# Antibody side chains at a helical face of a DUF507 family protein

The site on this bacterial DUF507 family protein poses a problem of mixed chemistry. Its largely helical surface sets aromatic rings and methionines among lysines, glutamates and amides, so a binder must cover nonpolar surface while compensating polar groups for the water they lose. The binder here is an antibody Fv. All structures and binding outcomes below are computed, and none is measured.

Target sequence: MALNEKEINFIADKIVNVMIKKGLVQLKKDKMVIADFVQKTLEQDALKEKEIDQKTLLYIENYKEQIIQENIDQTKFFQMMKRKVAEKEGFVL

Starting Fv: VH: QITLKESGPTLVKPTQTLTLTCTVSGFSLTSNSVNWIRQPPGKALEWLGVIGPDGKPRYNAAFMSRLTITKDNSKNQVVLTMNNMDPVDTATYYCARTLPGGPTKAFDYWGQGTLVTVSS VL: DIQMTQSPSSLSASVGDRVTITCKASQDITVALAWYQQKPGKAPKLLIYDDDDRATGVPDRFSGSGYGTDFTFTISSLQPEDIATYFCQQEPVLPLTFGQGTKLEIK

In silico complex, binder last:
């Protein structure tokens, strides 16, 4: 499930604040730079997952008649195919 | 425990009709698909057709005019009928089960095969 | 129809060698490819399906990889009992089609 913009912003702020509290990152003039980097990283991850969802849907269209003919559970098939597409594209779900 | 076995004549004359029976055990034809595949001597496998739980066969278009696949769920039998046999149809004929659990058409269990010779 | 082009047509290798066989589909089949082993006079045996899933009871020295149109079958350490013909099969599109096979010998 892809994260929306508000969820990404919330998670990024929580990550940076925890890192500062635990002493993993020292506060300097670049706190906003670190938070921006975390936010953009999460946004790129969400975009990649959407691309994988779109590819998975396109591949499932090749099986449309088989899905109908054999009464296949489309939700299970989508998740199975998505896992394989993500693996082949080097994306961790 | 899962088995498939092909039976029928091993020699037919050109123009005759071939009838082969695949008898299955260890799984139900009401929930599984069975395929017919042949292998001419020294050549690649050729998929002929499939019959699934709905009882509606699907055929390779190259053979469709000559093929009929039927089944009897209670007898655990799938029957291949191929009309107008020709010497080029000499091959080992297999029945095979479609791997259950998805749309994939891989074949997890095969019969031993039966060599059918079409002699002029 | 989807044409499956397999290479090499024959291959000779020593026990313990890594063996690689390739299969190319004439159109994108995603991951939907199976690999079979066939010994003389015997029915084919399913080794790999959906590109990289091993069938029940298949040793882990057999593996598959690939995506789209280019697929690879690998035996990581060749054993004497692996003498056979190996071939691929595309899974998604009727009529189902097979590669012509690769005859593997040990020398």
């Amino acid at each position: 499930m892809a994260l929306n913009e508000k969820e990404i912003n919330f998670i990024a702020d929580k990550i940076v604040n925890v890192m500062i509290k635990k002493g993993l990152v020292q506060l300097k003039k670049d706190k906003m730079v670190i938070a921006d980097f975390v936010q953009k990283t999460l946004e790129q991850d969400a975009l990649k997952e959407k691309e994988i969802d779109q590819k998975t849907l396109l591949y499932i269209e090749n099986y449309k008649e088989q899905i109908i003919q054999e009464n296949i559970d489309q939700t299970k098939f989508f998740q199975m195919m998505k896992r394989k597409v993500a693996e082949k594209e080097g994306f961790v779900l | 425990q899962i088995t498939l076995k092909e039976s029928g004549p091993t020699l037919v004359k050109p123009t005759q009709t071939l009838t082969l029976t695949c008898t299955v055990s260890g799984f139900s034809l009401t929930s599984n698909s069975v395929n017919w595949i042949r292998q001419p001597p020294g050549k690649a496998l050729e998929w002929l057709g499939v019959i699934g739980p709905d009882g509606k066969p699907r055929y390779n278009a190259a053979f469709m005019s000559r093929l009929t696949i039927t089944k009897d769920n209670s007898k655990n039998q799938v029957v291949l009928t191929m009309n107008n046999m020709d010497p080029v149809d000499t091959a080992t004929y297999y029945c095979a089960r479609t791997l259950p659990g998805g749309p994939t058409k891989a074949f997890d269990y095969w019969g031993q095969g039966t060599l059918v010779t079409v002699s002029s | 129809d989807i044409q499956m082009t397999q290479s090499p047509s024959s291959l000779s290798a020593s026990v313990g060698d890594r063996v690689t066989i390739t299969c190319k589909a004439s159109q994108d089949i995603t991951v939907a490819l199976a690999w079979y082993q066939q010994k003389p006079g015997k029915a084919p045996k399913l080794l790999i399906y959906d590109d990289d899933d091993r069938a029940t009871g298949v040793p882990d020295r057999f593996s598959g990889s690939g995506y789209g149109t280019d697929f690879t079958f690998t035996i990581s350490s060749l054993q004497p009992e692996d003498i056979a013909t190996y071939f691929c099969q595309q899974e998604p599109v009727l009529p189902l089609t097979f590669g012509q096979g690769t005859k593997l010998e040990i020398k």

The prefixes H: and L: mark the binder's heavy and light chains, and residues without a prefix belong to the target. Numbering is sequential along each chain and follows no antibody scheme. Each round is compared with the parent sequence, meaning the best design up to that point.

## CDR-H3 and the light-chain contacts

In round 1, adding H:P103→V to the binder should make binding no different. The proline, in CDR-H3, rests against Y63, I72 and F77. Valine keeps F77, reaches M80 and M81, and forms a backbone hydrogen bond to Y63. Elsewhere the heavy chain picks up contacts with Y63, E65 and Q69, while L:V31 loses K88. One set of contacts appears to replace another of similar worth, and the proline stays.

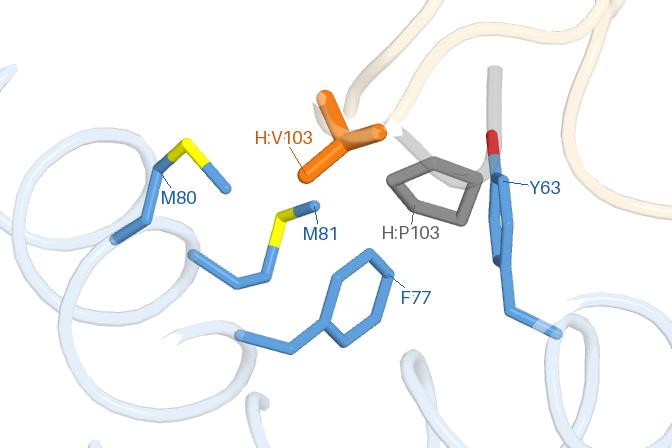
H:P103→V near Y63, F77, M80 and M81, with the old binder laid onto the new pose and the old side chain in gray, the new one in orange and target residues in blue. Each close-up shows one of several predicted models, with close polar atoms joined by dashes; a bond that most other predictions lack is treated as absent in the text.

Round 2 tests L:T30→K, which is likely a setback for predicted binding. This CDR-L1 threonine lies against Y59. The lysine variant cannot be placed on the target with confidence, so its contacts are unknown. A long, charged side chain may be a poor substitute for a compact one beside this ring.

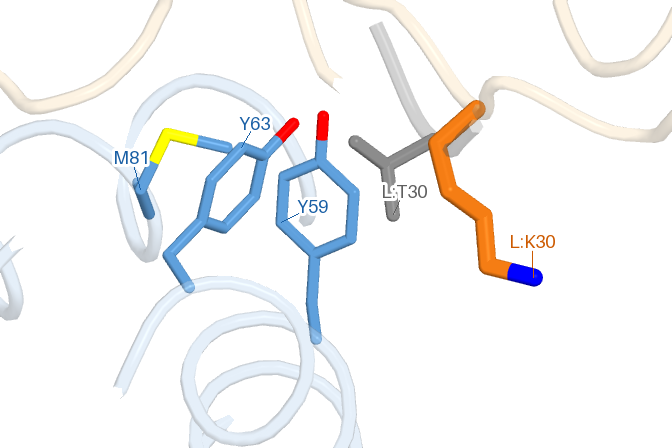
L:T30→K with target residues Y59, Y63 and M81.

In the L:D52→Y variant of round 3, recognition of the target is predicted to be poorer. The aspartate belongs to an acidic run in CDR-L2 and forms salt bridges with K84 and K88, although it also sits near the like charge of E87. No reliable structure emerges for the variant. Losing the lysine pairings plausibly costs more than relieving that repulsion returns.

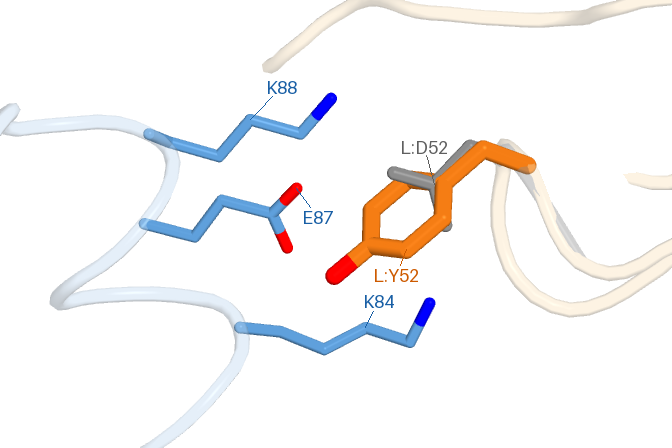
L:D52→Y near K84, E87 and K88, with the variant laid onto the earlier design's pose.

The round 4 edit, H:G102→A, seems not to matter for predicted binding. This CDR-H3 glycine only grazes E70 and I72. The alanine variant's binding geometry is uncertain, so the contacts cannot show how the added methyl group is accommodated. The parent sequence keeps glycine.

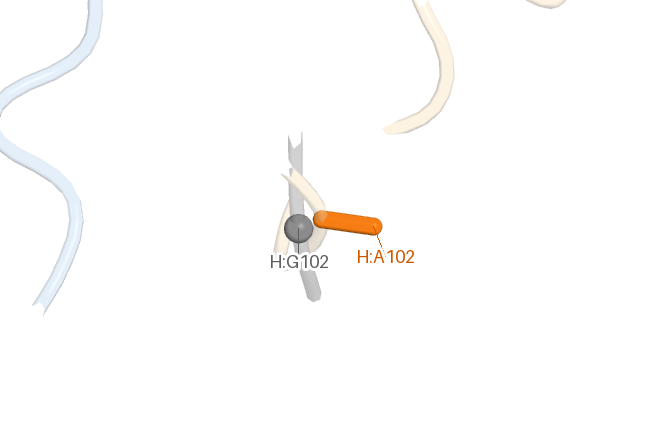
H:G102→A, with no target residue close enough to be drawn.

## CDR-L1 and CDR-L2 opposite Y59, K84 and K88

Introduced into the parent sequence in round 5, L:T30→Y produces a loss in computed binding. Tyrosine could in principle replace the threonine's contact with Y59 by ring stacking, but no dependable model of the complex supports this. The rigid ring may be too bulky for the space available.

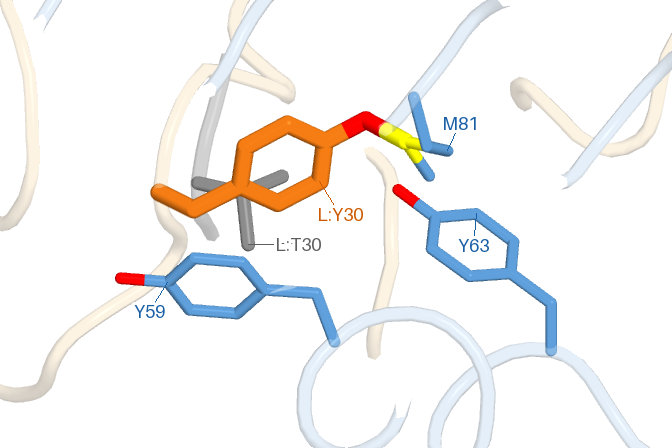
L:T30→Y with target residues Y59, Y63 and M81.

Adding L:T30→L in round 6 should leave binding about the same. Leucine lies against Y59 as threonine does, and new contacts appear between L:A32 and Y59 and between H:P53 and E70, without a net benefit. Taken with lysine and tyrosine, this suggests that the position accepts uncharged, nonaromatic side chains of modest size. Threonine is retained.

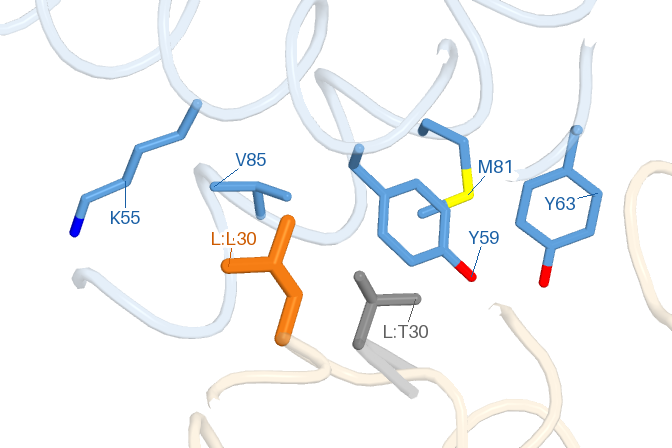
L:T30→L with target residues K55, Y59, Y63, M81 and V85.

In round 7, L:V31→K is likely a setback for modelled affinity. The CDR-L1 valine nestles against K84 and K88, whose methylene chains offer nonpolar surface despite their charged tips. Where the new lysine would sit is unresolved, but repulsion from these target lysines is a reasonable explanation.

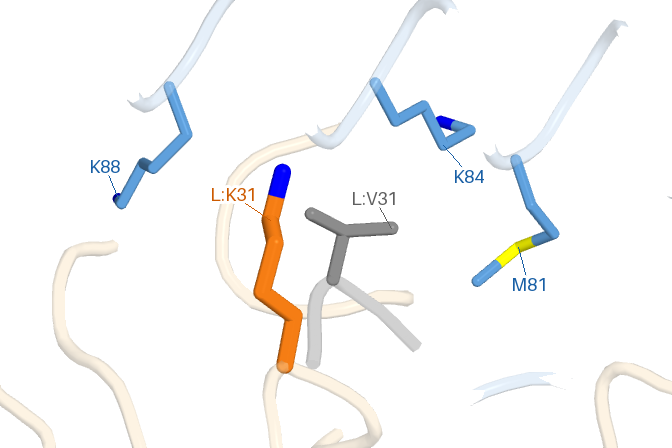
L:V31→K with target residues M81, K84 and K88.

In round 8, the L:D52→F variant is expected to recognize the target less well. Phenylalanine cannot form the aspartate's salt bridges with K84 and K88, and the variant has no well-defined placement. Since rings with and without a hydroxyl both fall short here, the missing negative charge is a likely common cause, though added bulk may contribute.

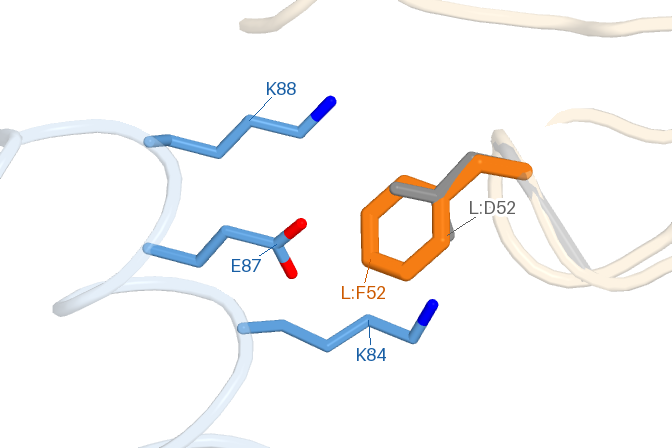
L:D52→F near K84, E87 and K88, with the variant laid onto the earlier design's pose.

The round 9 edit, L:D51→S, seems to hurt predicted binding. This neighboring CDR-L2 aspartate pairs with K88. The serine's contacts cannot be assigned, but so small a residue is unlikely to crowd the interface. The result therefore points more directly to the value of the carboxylate.

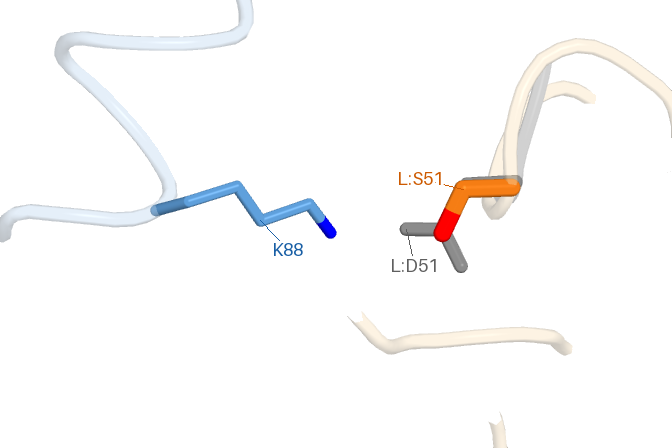
L:D51→S with target residue K88.

Introduced in round 10, L:D28→Y produces a loss in predicted binding. The CDR-L1 aspartate both touches Y59 and hydrogen-bonds to it. The variant yields no trustworthy arrangement, but a much longer aromatic side chain would probably struggle to reproduce the geometry of that bond.

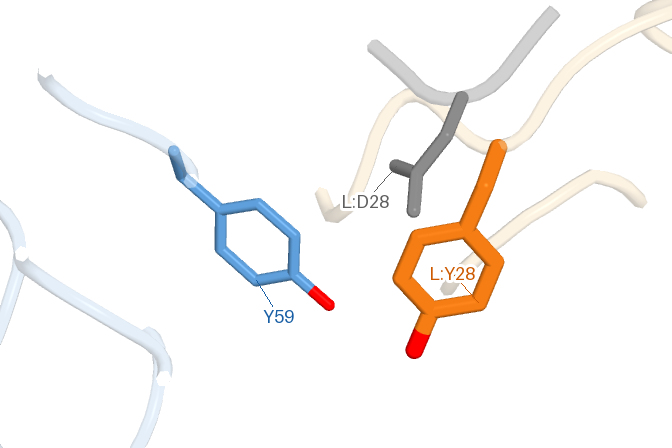
L:D28→Y with target residue Y59.

Adding L:D28→R in round 11 should make binding weaker. Arginine puts a long, positive hydrogen-bond donor where a short, negative acceptor meets Y59, and its own contacts are uncertain. Both substitutions at this position are consistent with a preference for a short acceptor, although they do not separate size from charge. The parent sequence is still the starting Fv.

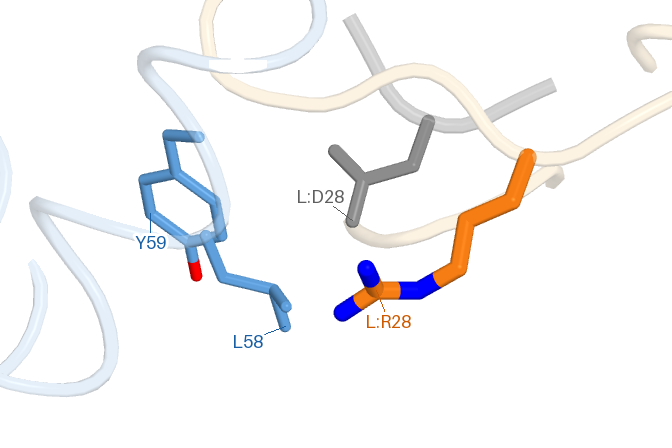
L:D28→R with target residues L58 and Y59.

## CDR-H2 opposite E65 and Q69

Round 12 tests H:G52→Y, which is likely a large improvement in predicted binding. The CDR-H2 glycine has no lasting contact with the target, whereas tyrosine lies against E65 and Q69. The binder also shifts on the target. H:P53 now touches Q69, and H:D54 forms hydrogen bonds with it, including a backbone bond. In exchange, H:P103 loses its packing with Y63 and H:K105 its packing with Q66, while L:D52 is no longer close to the like charge of E87.

The ring probably fills unused space over the aliphatic parts of the glutamate and glutamine, though its direct contribution cannot be separated from that of the shift. The edit is carried forward into the parent sequence.

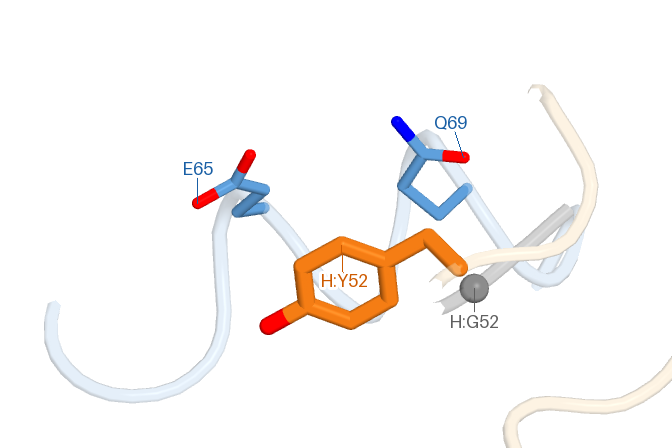
H:G52→Y near E65 and Q69, with the old binder laid onto the new pose.

## CDR-H3 and CDR-L3 around N62 and Y63

In the H:K105→A variant of round 13, recognition of the target is predicted to be far poorer. In the current parent sequence, this CDR-H3 lysine hydrogen-bonds to the backbone of N62 and rests against Y63. The variant cannot be positioned reliably, but a methyl group has neither the reach nor the polar tip of lysine. Loss of both contacts may explain the size of the drop, and the lysine stays.

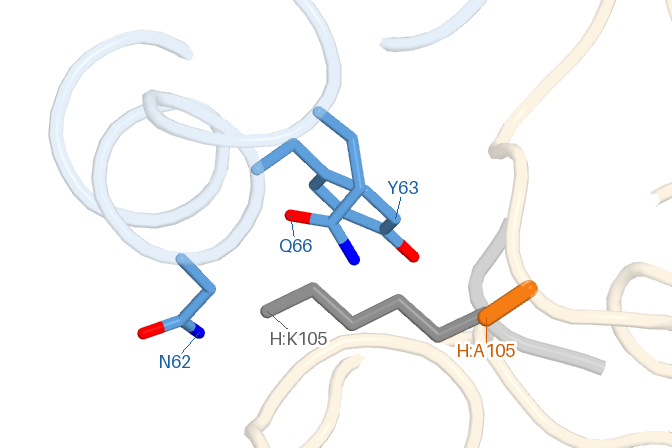
H:K105→A with target residues N62, Y63 and Q66.

The round 14 edit, L:P92→Y, seems to help predicted binding. The CDR-L3 proline touches N62 and Y63. Tyrosine instead lies against Y59 and N62 and adds a hydrogen bond to N62. Around it, H:K105 gains a hydrogen bond to Q66, L:E91 gains a backbone hydrogen bond to Y63, and L:V93 meets N62, while H:R58 loses its packing against E65.

Tyrosine offers both a flat surface and hydrogen bonding, which suits a patch made of a ring and an amide. Removing proline may also let the loop settle differently. This edit joins H:G52→Y in the parent sequence.

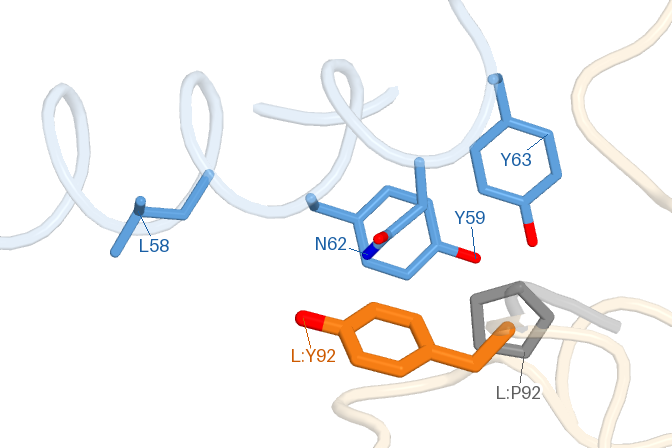
L:P92→Y with target residues L58, Y59, N62 and Y63.

Introduced into the parent sequence in round 15, L:V93→Q produces no net change in computed binding. The CDR-L3 valine's packing against N62 gives way to a hydrogen bond with the same residue. An amide must shed water to form such a bond, which may explain the even trade. Valine is retained.

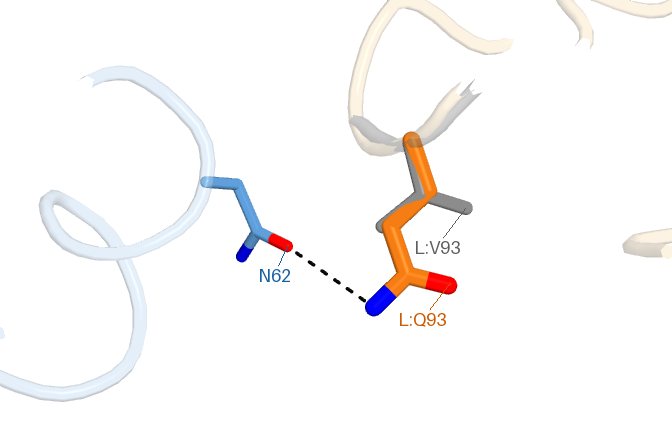
L:V93→Q with target residue N62.

Adding H:P100→N in round 16 should make binding no different. The CDR-H3 proline only brushes E70, and asparagine finds no consistent partner on the target. Little appears to be lost or gained, and the edit is not carried forward.

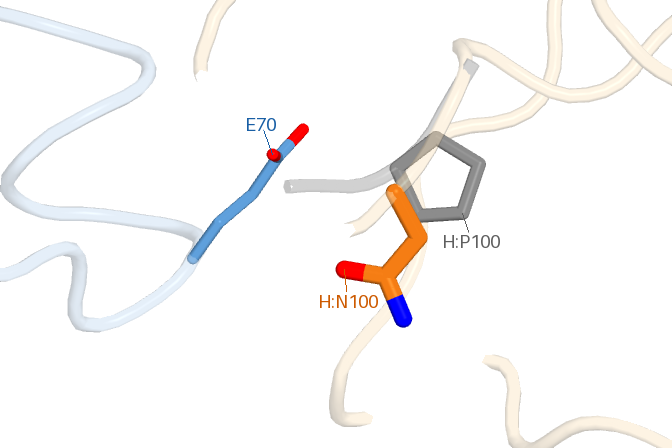
H:P100→N with target residue E70.

## The whole interface

The best design overall is H:G52→Y/L:P92→Y. It is predicted to bind far better than the starting Fv, and its interface is modelled with moderate confidence.

Final Fv: VH: QITLKESGPTLVKPTQTLTLTCTVSGFSLTSNSVNWIRQPPGKALEWLGVIYPDGKPRYNAAFMSRLTITKDNSKNQVVLTMNNMDPVDTATYYCARTLPGGPTKAFDYWGQGTLVTVSS VL: DIQMTQSPSSLSASVGDRVTITCKASQDITVALAWYQQKPGKAPKLLIYDDDDRATGVPDRFSGSGYGTDFTFTISSLQPEDIATYFCQQEYVLPLTFGQGTKLEIK

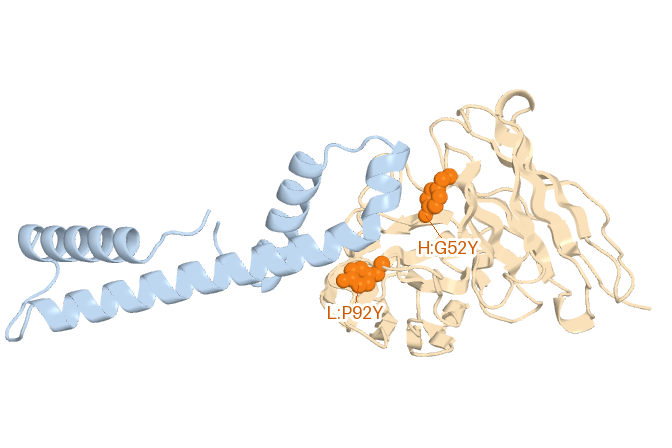
The whole final complex, with the target in pale blue, the binder in pale orange and the side chains of H:G52→Y/L:P92→Y as orange spheres.

The predictions favor a binder that covers the stretch from Y59 to Q69 with both packing and hydrogen bonds. That means an aromatic ring at H:Y52 over E65 and Q69, a ring capable of hydrogen bonding at L:Y92 beside Y59 and N62, and a long donor at H:K105 reaching N62, Y63 and Q66. In the final model, H:K56 and H:R58 add salt bridges to E65, though neither position is tested by an edit.

Opposite K84 and K88, the predictions favor carboxylates at L:D51 and L:D52 and a compact nonpolar residue at L:V31. Near Y59, threonine or leucine suits L:30, and aspartate is preferred at L:28, although its contact is absent from the final model. Proline or valine serves at H:103 against F77, and the edits tried at H:100, H:102 and L:93 make little predicted difference. The changes to avoid are truncating H:K105, removing the acids at L:51 or L:52, placing positive charge at L:28, L:30 or L:31, and putting tyrosine at L:28 or L:30.